Researcher: A phenylalanine lies among the strand residues at this site on the target, a cyclic nucleotide-binding domain-containing protein from Actinomycetes.

The target sequence is MSTLLVGACPGPPVCAGVHTYLFVDGLDVVARSDGRMAGLGPGRLLGPGGPLYPTDRPRTVEVAAQERPDPGPDRLTVRIGLRGGTVIWSGLMYPGPDGGPVEEVRFRLEQYLGEIERACAAARVHP

The starting minibinder, 91 residues long, is SKFPGYKFSYQDFPKQGVKIASFIKGNFIIMVRKLYDGEIWVLVFDFDDHKAVMVPENLDDLKDELIKNGFTNLADEIIEIKKELVKKVLQ

Predicted complex (target, then binder):
Amino acid sequence: MSTLLVGACPGPPVCAGVHTYLFVDGLDVVARSDGRMAGLGPGRLLGPGGPLYPTDRPRTVEVAAQERPDPGPDRLTVRIGLRGGTVIWSGLMYPGPDGGPVEEVRFRLEQYLGEIERACAAARVHP
Amino acid sequence: SKFPGYKFSYQDFPKQGVKIASFIKGNFIIMVRKLYDGEIWVLVFDFDDHKAVMVPENLDDLKDELIKNGFTNLADEIIEIKKELVKKVLQ
């Protein structure tokens, strides 16, 4: 089981605005998938009842977009599912020498929900 | 183990020209990113206190900026950890 941490931080001046950072066991998921992408703003990801909450049916959630003016894929998505007390992230692509397969990540529901609620509460105080 | 309680991580993306090195202690992350253009950025996340800062590696008054962003008690430790992380992304 992995641990999710969600944060918001301003980007560099050329990437104006605040970006959502998603850490799995301390690793930046967005950068790990594509080093040129930035997480979507907290208004998109960390609003009430937002897209990071798991549902009974799996959903594909956009979590990052290409930083301008870089060429490459336009967006990064993750499929979020729920099975028993386990939240499952799938559909992540990790660029590497071998172009490795999609890696699944599994979280305990209680930790996952606690972190999403904490991050959403923080985003409402510090928009 | 120069930094007790911290877990180190390193990622190299040669095709993107990006390197990332981090030290993680519980809900506290210090991360250094070297971008394809050679710029090096320092990110600090305190998830318990809902604080984060992103600054260029070469910021002249880094300690003052850390203090402004609420990292007064950890500023010296963050600076020492950042020095090590910068070494890792410059290898």
């Amino acid at each position: 089981m992995s641990t999710l941490l969600v944060g918001a931080c301003p980007g560099p001046p050329v990437c104006a605005g605040v970006h959502t950072y998603l850490f799995v066991d301390g690793l930046d998921v967005v950068a790990r998938s594509d080093g040129r992408m930035a997480g979507l703003g907290p208004g998109r990801l960390l609003g009430p009842g937002g897209p990071l909450y798991p549902t009974d049916r799996p959903r594909t959630v956009e979590v990052a977009a290409q930083e301008r003016p870089d060429p490459g894929p336009d967006r990064l998505t993750v499929r979020i599912g729920l099975r028993g007390g386990t939240v499952i992230w799938s559909g992540l692509m990790y660029p590497g020498p071998d172009g490795g397969p999609v890696e699944e990540v599994r979280f305990r529901l209680e930790q996952y929900l606690g972190e999403i609620e904490r991050a959403c509460a923080a985003a409402r105080v510090h928009p | 183990s120069k930094f007790p309680g911290y877990k180190f991580s390193y990622q190299d993306f040669p095709k993107q020209g990006v390197k990332i090195a981090s030290f993680i202690k519980g809900n506290f992350i210090i991360m250094v990113r070297k971008l394809y253009d050679g710029e090096i950025w320092v990110l600090v996340f305190d998830f318990d206190d809902h604080k984060a800062v992103m600054v260029p590696e070469n910021l002249d008054d880094l300690k003052d900026e850390l203090i402004k962003n609420g990292f007064t008690n950890l500023a010296d430790e963050i600076i020492e950890i950042k020095k090590e992380l910068v070494k890792k992304v410059l290898q």

How do they meet?

Modeller: That residue is target Phe23, and binder Ile29, Phe45 and Phe47 gather around it. All structures and binding effects here are computed predictions, not measurements. Each design is compared with the parent sequence, meaning the best one so far.

Researcher: Does the binder change A52I improve binding over the parent sequence?

Modeller: No, predicted binding declines sharply. Binder Ala52, on the fifth strand, rests against target Cys9, and with isoleucine there is no reliable placement of the binder. The spot probably lacks room for a branched side chain.

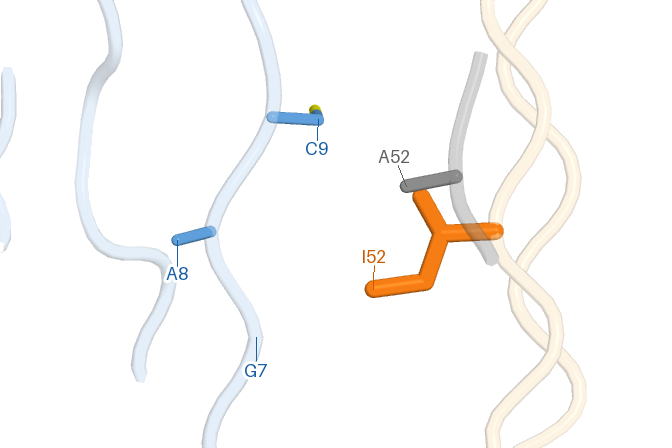
A52I beside target Gly7, Ala8 and Cys9, with the old side chain gray, the new one orange and target residues blue. The close-ups each come from a single predicted structure, whose polar contacts are dashed; the text follows the consensus of the predictions, so the two can differ.

Researcher: I'm thinking about F13I, K15R and F47T together. Worth it?

Modeller: Probably not; binding is predicted to fall. Binder Phe13, on the first strand, lies against target Ala31, Arg32 and Pro95, whereas isoleucine only grazes Ala31 and Arg32. In the binder's loops, Arg15 adds only faint contact, and Thr47 hydrogen-bonds to target Arg118 but gives up packing with Leu5, Val6 and Phe23. The binder shifts, and no single change can be blamed.

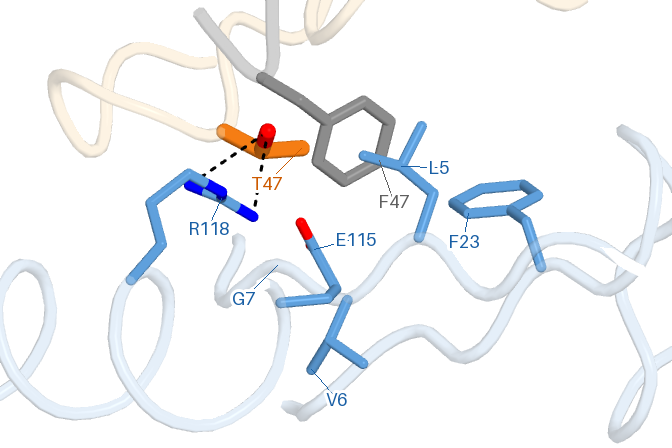
F47T with target Leu5, Val6, Gly7, Phe23 and Arg118.

Researcher: Quick check on Q16L, F47Y and V53F: gain, loss or wash?

Modeller: A large predicted loss. In the parent sequence, loop residue Gln16 meets target Pro95, Phe47 sits among target Leu5, Val6, Gly7 and Phe23, and Val53 skims target Cys9. The new design has no dependable bound arrangement, so its contacts cannot identify the cause.

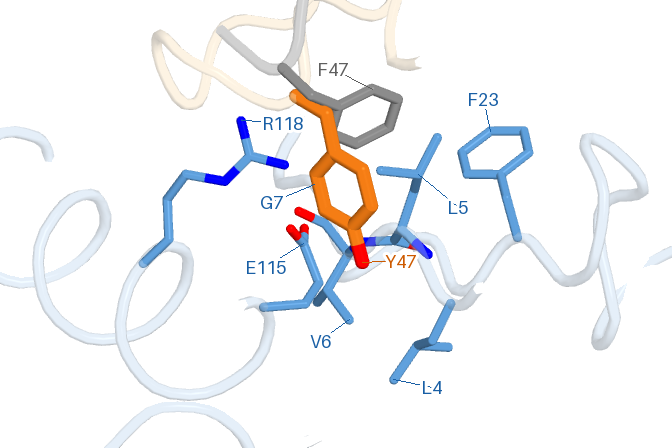
F47Y laid onto the earlier design's pose, near target Leu5, Gly7, Phe23 and Arg118.

Researcher: Does pairing K7Y with F47Y improve binding?

Modeller: No, modelled binding drops steeply. Binder Lys7, on the first strand, has no steady partner to lose, yet the design finds no convincing fit. Both designs containing F47Y fare badly, suggesting that the added hydroxyl suits this largely nonpolar patch poorly, though neither isolates it.

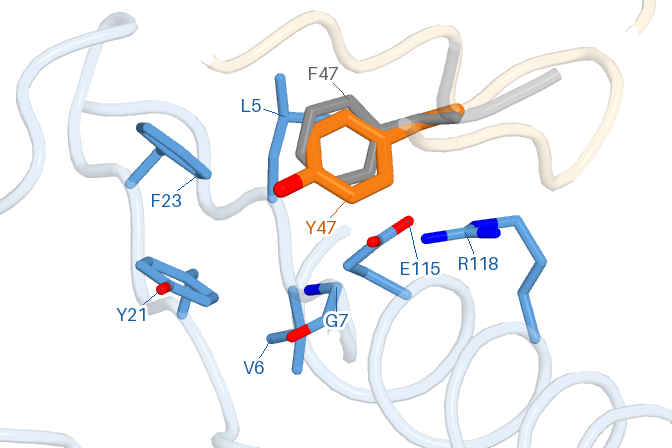
F47Y among target Leu5, Gly7, Tyr21, Phe23 and Arg118.

Researcher: Is M31Q worth making?

Modeller: Probably not; weaker binding is expected. Binder Met31, on the third strand, lightly touches target Phe23 and Asp28. The more polar glutamine does likewise and brushes target Gly26, while binder Arg33 gains a salt bridge to target Asp28. These contacts don't explain the decline.

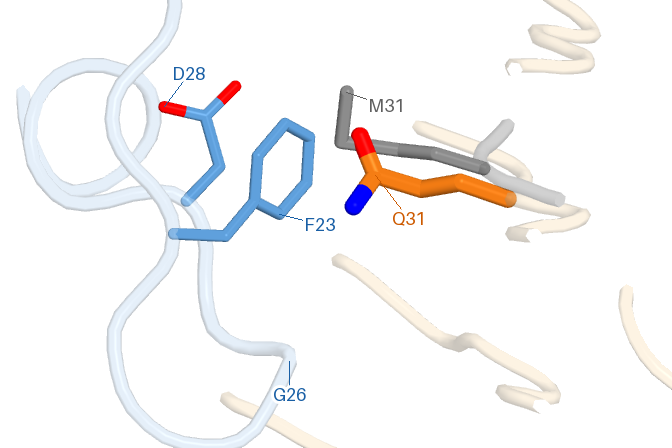
M31Q near target Phe23, Gly26 and Asp28.

Researcher: And R33A: gain, loss or wash?

Modeller: A heavy loss in predicted binding. Binder Arg33, also on the third strand, only grazes target Tyr21, Ala31 and Gly35, but alanine leaves the binder's placement uncertain. The long, positive side chain may matter because it complements nearby target Asp28.

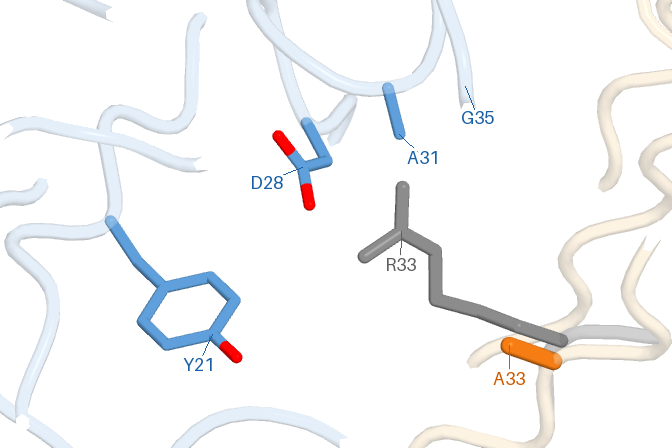
R33A with target Tyr21, Asp28, Ala31 and Gly35.

Researcher: Against the parent sequence, still the starting one, does L35I with G replacing F at 47, written F47G, bind better?

Modeller: Yes, predicted binding improves, and both changes carry forward. On the third strand, binder Ile35 brushes target Pro12 and Val14, where leucine has no steady contact. Binder Gly47 loses the ring's packing but keeps the backbone hydrogen bond to target Arg118. The binder shifts, bringing its Ile29, Met31 and Tyr36 against target Gly26, Asp28 and Arg68, respectively, while its Phe45 leaves target Cys9 and Tyr21. That reseating may offset the missing ring, but neither change earns the credit alone.

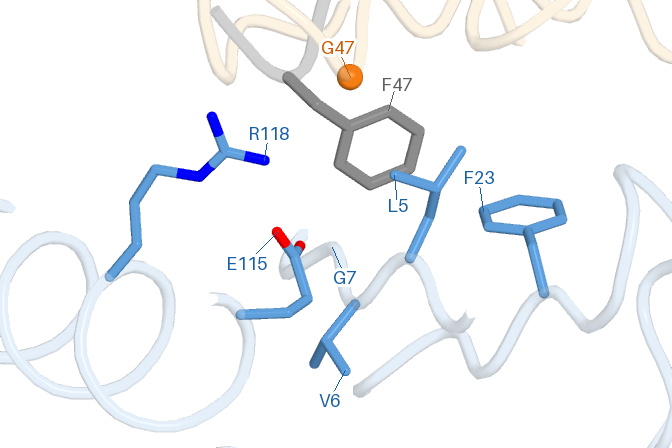
F47G beside target Leu5, Val6, Gly7, Phe23 and Arg118.

Researcher: Would S9Y, E39R and F45Y be worthwhile?

Modeller: Probably not; binding is predicted to fall a long way, with no trustworthy fit. In the parent sequence, Ser9 skims target Leu27 and Arg32, Glu39 skims target Val14, and fourth-strand Phe45 presses against target Leu5, Val6, Gly7 and Phe23. Burying a hydroxyl there could be costly, as could the added bulk or charge reversal elsewhere.

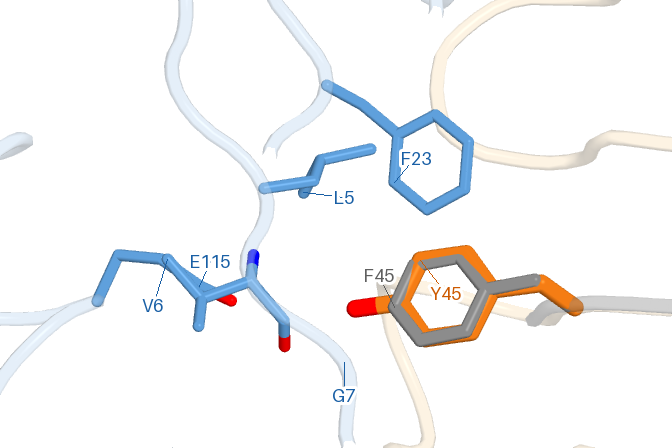
F45Y laid onto the earlier design's pose, with target Leu5, Val6, Gly7 and Phe23.

Researcher: Quick check on M31E: gain, loss or wash?

Modeller: A predicted gain, so M31E joins the parent sequence. Like the methionine, binder Glu31 lies against target Asp28, but now negative charges sit close together, which is normally unfavorable. Neighboring binder Arg33 might ease the repulsion, but the contacts don't account for the improvement.

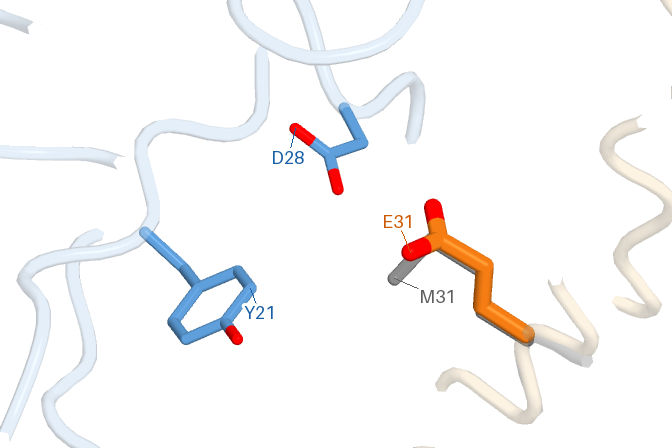
M31E near target Tyr21 and Asp28.

Researcher: Do Q11I and H50W improve on that parent sequence?

Modeller: No, computed binding declines greatly. On the first strand, binder Ile11 keeps glutamine's contact with target Pro95 and adds Arg32. On the fifth, binder His50 hydrogen-bonds to target Arg118 and touches Ala122, whereas tryptophan finds no steady partner. The binder shifts, and its Ala52 and Met54 leave target Cys9 and Pro12. The larger ring may not fit beside the target's helix, though its effect isn't isolated.

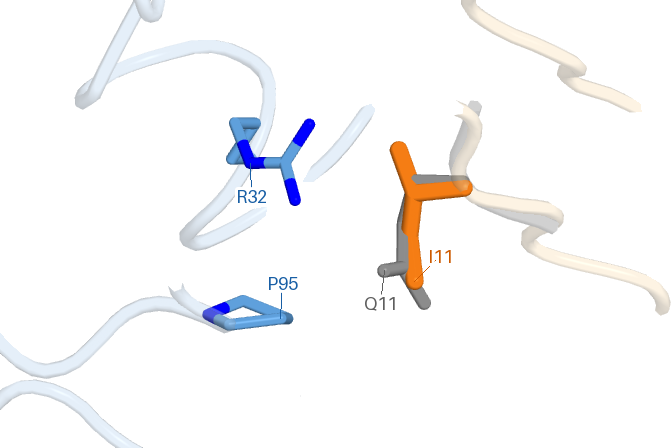
Q11I with target Arg32 and Pro95.

Researcher: I'm considering P56S. Worth it?

Modeller: Probably not; the prediction is weaker binding. Neither proline nor serine at this fifth-strand position holds a steady contact here, while binder Leu43 and Phe45 gain packing with target Phe23 and Val6. The contacts leave the result unexplained; proline's rigidity may help shape the binder.

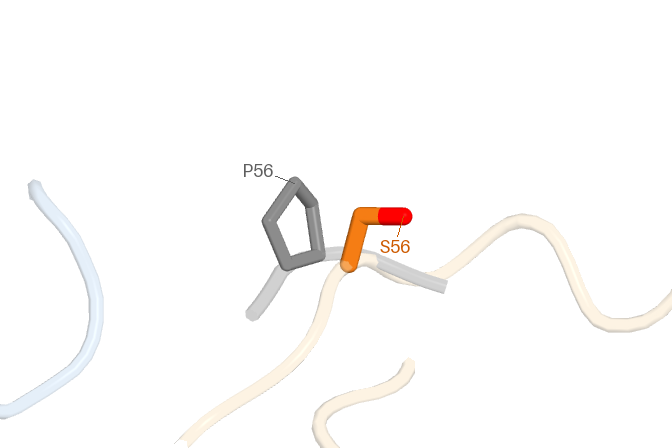
P56S, with no target residue close enough to be drawn.

Researcher: I29L, F45L and M54Q together: gain, loss or wash?

Modeller: A large modelled loss. Binder Leu29, on the third strand, preserves contact with target Phe23 and Gly26, but binder Leu45 no longer reaches target Leu5. Binder Met54, on the fifth strand, covers target Gly11, Pro12 and Tyr21, whereas glutamine merely brushes Pro13. Lost nonpolar packing plausibly outweighs a new salt bridge between binder Asp48 and target Arg118.

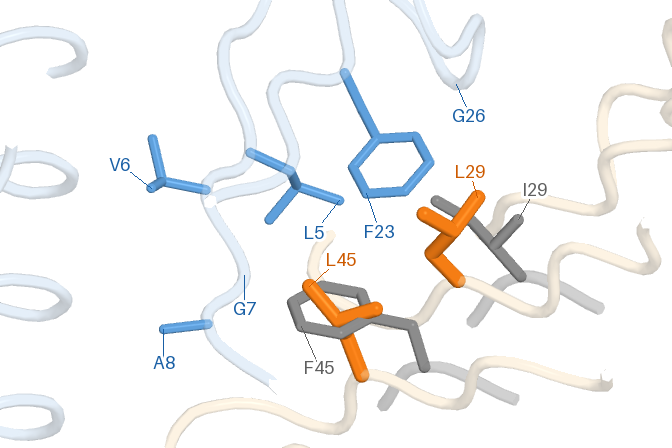
F45L and I29L with target Leu5, Gly7, Phe23 and Gly26.

Researcher: Is binding better with Q11E and M54P?

Modeller: No, it is predicted to be far weaker. Binder Glu11 trades packing against target Pro95 for a salt bridge with Arg32. Binder Pro54 retains only a glancing contact with target Pro12, and binder Trp41 leaves target Pro13. Proline lacks both methionine's reach and the backbone NH used in strand pairing, making it a plausible cause.

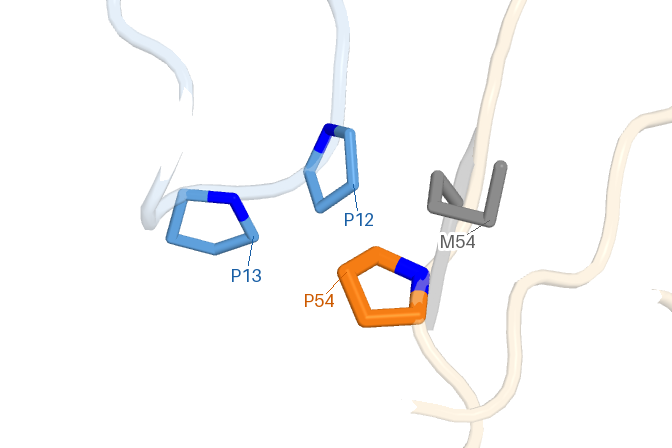
M54P near target Pro12 and Pro13, with the old binder laid onto the new pose.

Researcher: Is M54K worth making on its own?

Modeller: Probably not; a steep fall in binding is expected. Lysine keeps none of methionine's contacts with target Gly11, Pro12 and Tyr21, and the binder sits differently. This change isolates position 54 and, alongside the glutamine and proline designs, suggests that the patch prefers a long, nonpolar side chain.

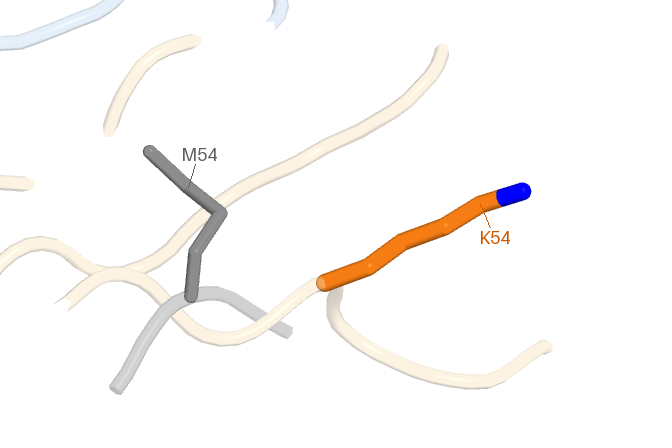
M54K with the old binder laid onto the new pose and no target residue close enough to be drawn.

Researcher: What about I35Q with L43R: gain, loss or wash?

Modeller: A large computed loss. Binder Gln35, like the isoleucine, touches the target only lightly. Binder Leu43, on the fourth strand, rests on target Cys9 and Tyr21. Arginine there keeps Tyr21, loses Cys9 and forms a salt bridge with target Asp28, which binder Glu31 no longer lies against. Placing a charge in this nonpolar spot may cost more than the bridge returns.

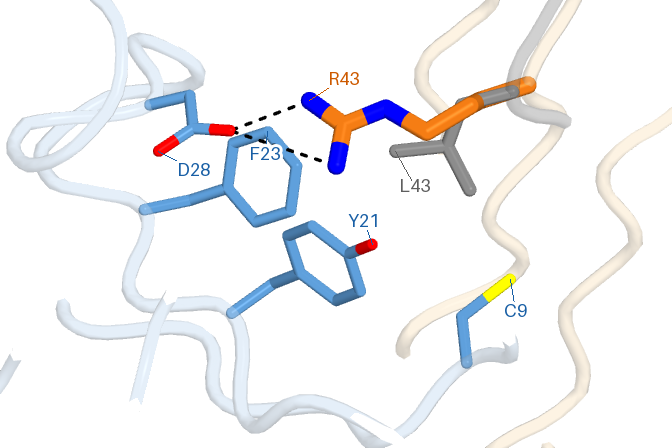
L43R among target Cys9, Tyr21, Phe23 and Asp28.

Researcher: Do Y6W, G47F and A52G improve binding over the parent sequence?

Modeller: Yes, predicted binding improves, and all three are kept. The restored binder Phe47 covers target Leu5, Val6, Gly7 and Phe23 while retaining the backbone hydrogen bond to Arg118. Binder Gly52 touches target Cys9 more lightly than alanine, and binder loop position 6 has no steady contact before or after. The binder shifts, with its Gln11 replacing its Ser9 in hydrogen-bonding to target Arg32. The regained packing may help, but the changes' effects can't be separated.

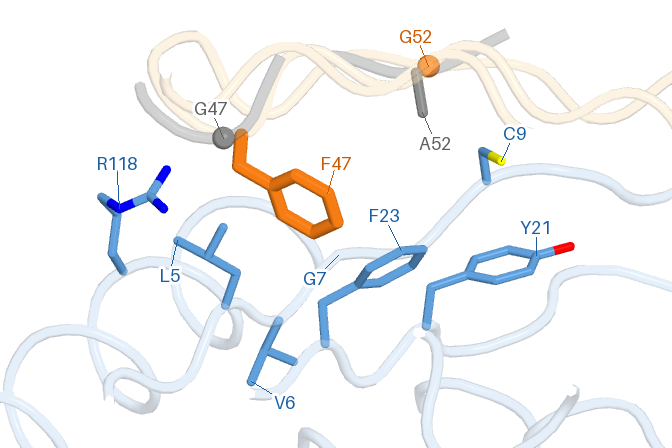
G47F and A52G with target Leu5, Val6, Gly7, Cys9, Phe23 and Arg118.

Researcher: Which design is best overall?

Modeller: That one, with predicted binding far better than at the start and a confidently modelled interface. Its net changes are Y6W, M31E, L35I and A52G.

Its sequence is SKFPGWKFSYQDFPKQGVKIASFIKGNFIIEVRKIYDGEIWVLVFDFDDHKGVMVPENLDDLKDELIKNGFTNLADEIIEIKKELVKKVLQ

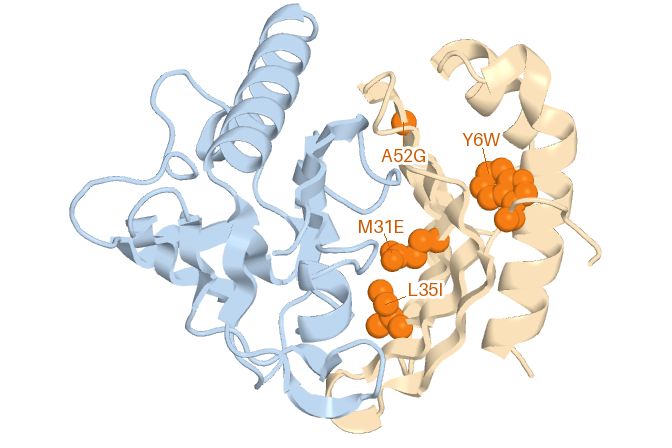
The whole final complex, with the target pale blue, the binder pale orange and side chains that differ from the start as orange spheres.

Researcher: What does this target want from a binder?

Modeller: The predictions favor a nonpolar face, with binder Ile29, Leu43, Phe45 and Phe47 covering the target's strands around Tyr21 and Phe23. They also favor the long, flexible binder Met54 against target Gly11, Pro12 and Tyr21, and a small residue at binder position 52, opposite target Cys9. At binder position 47, phenylalanine and glycine both appear in improved designs, each with a backbone hydrogen bond to target Arg118.

Among the binder's polar residues, they favor Arg33, which forms a salt bridge with target Asp28 in the best design, Glu31 beside it, and probably His50 against the target's helix. They argue against isoleucine at binder position 52, lysine at 54, alanine at 33, glutamine at 31 and serine at 56. On evidence from combined changes only, they also disfavor tyrosine at 45 or 47, arginine at 43, and trading nonpolar packing for an extra salt bridge.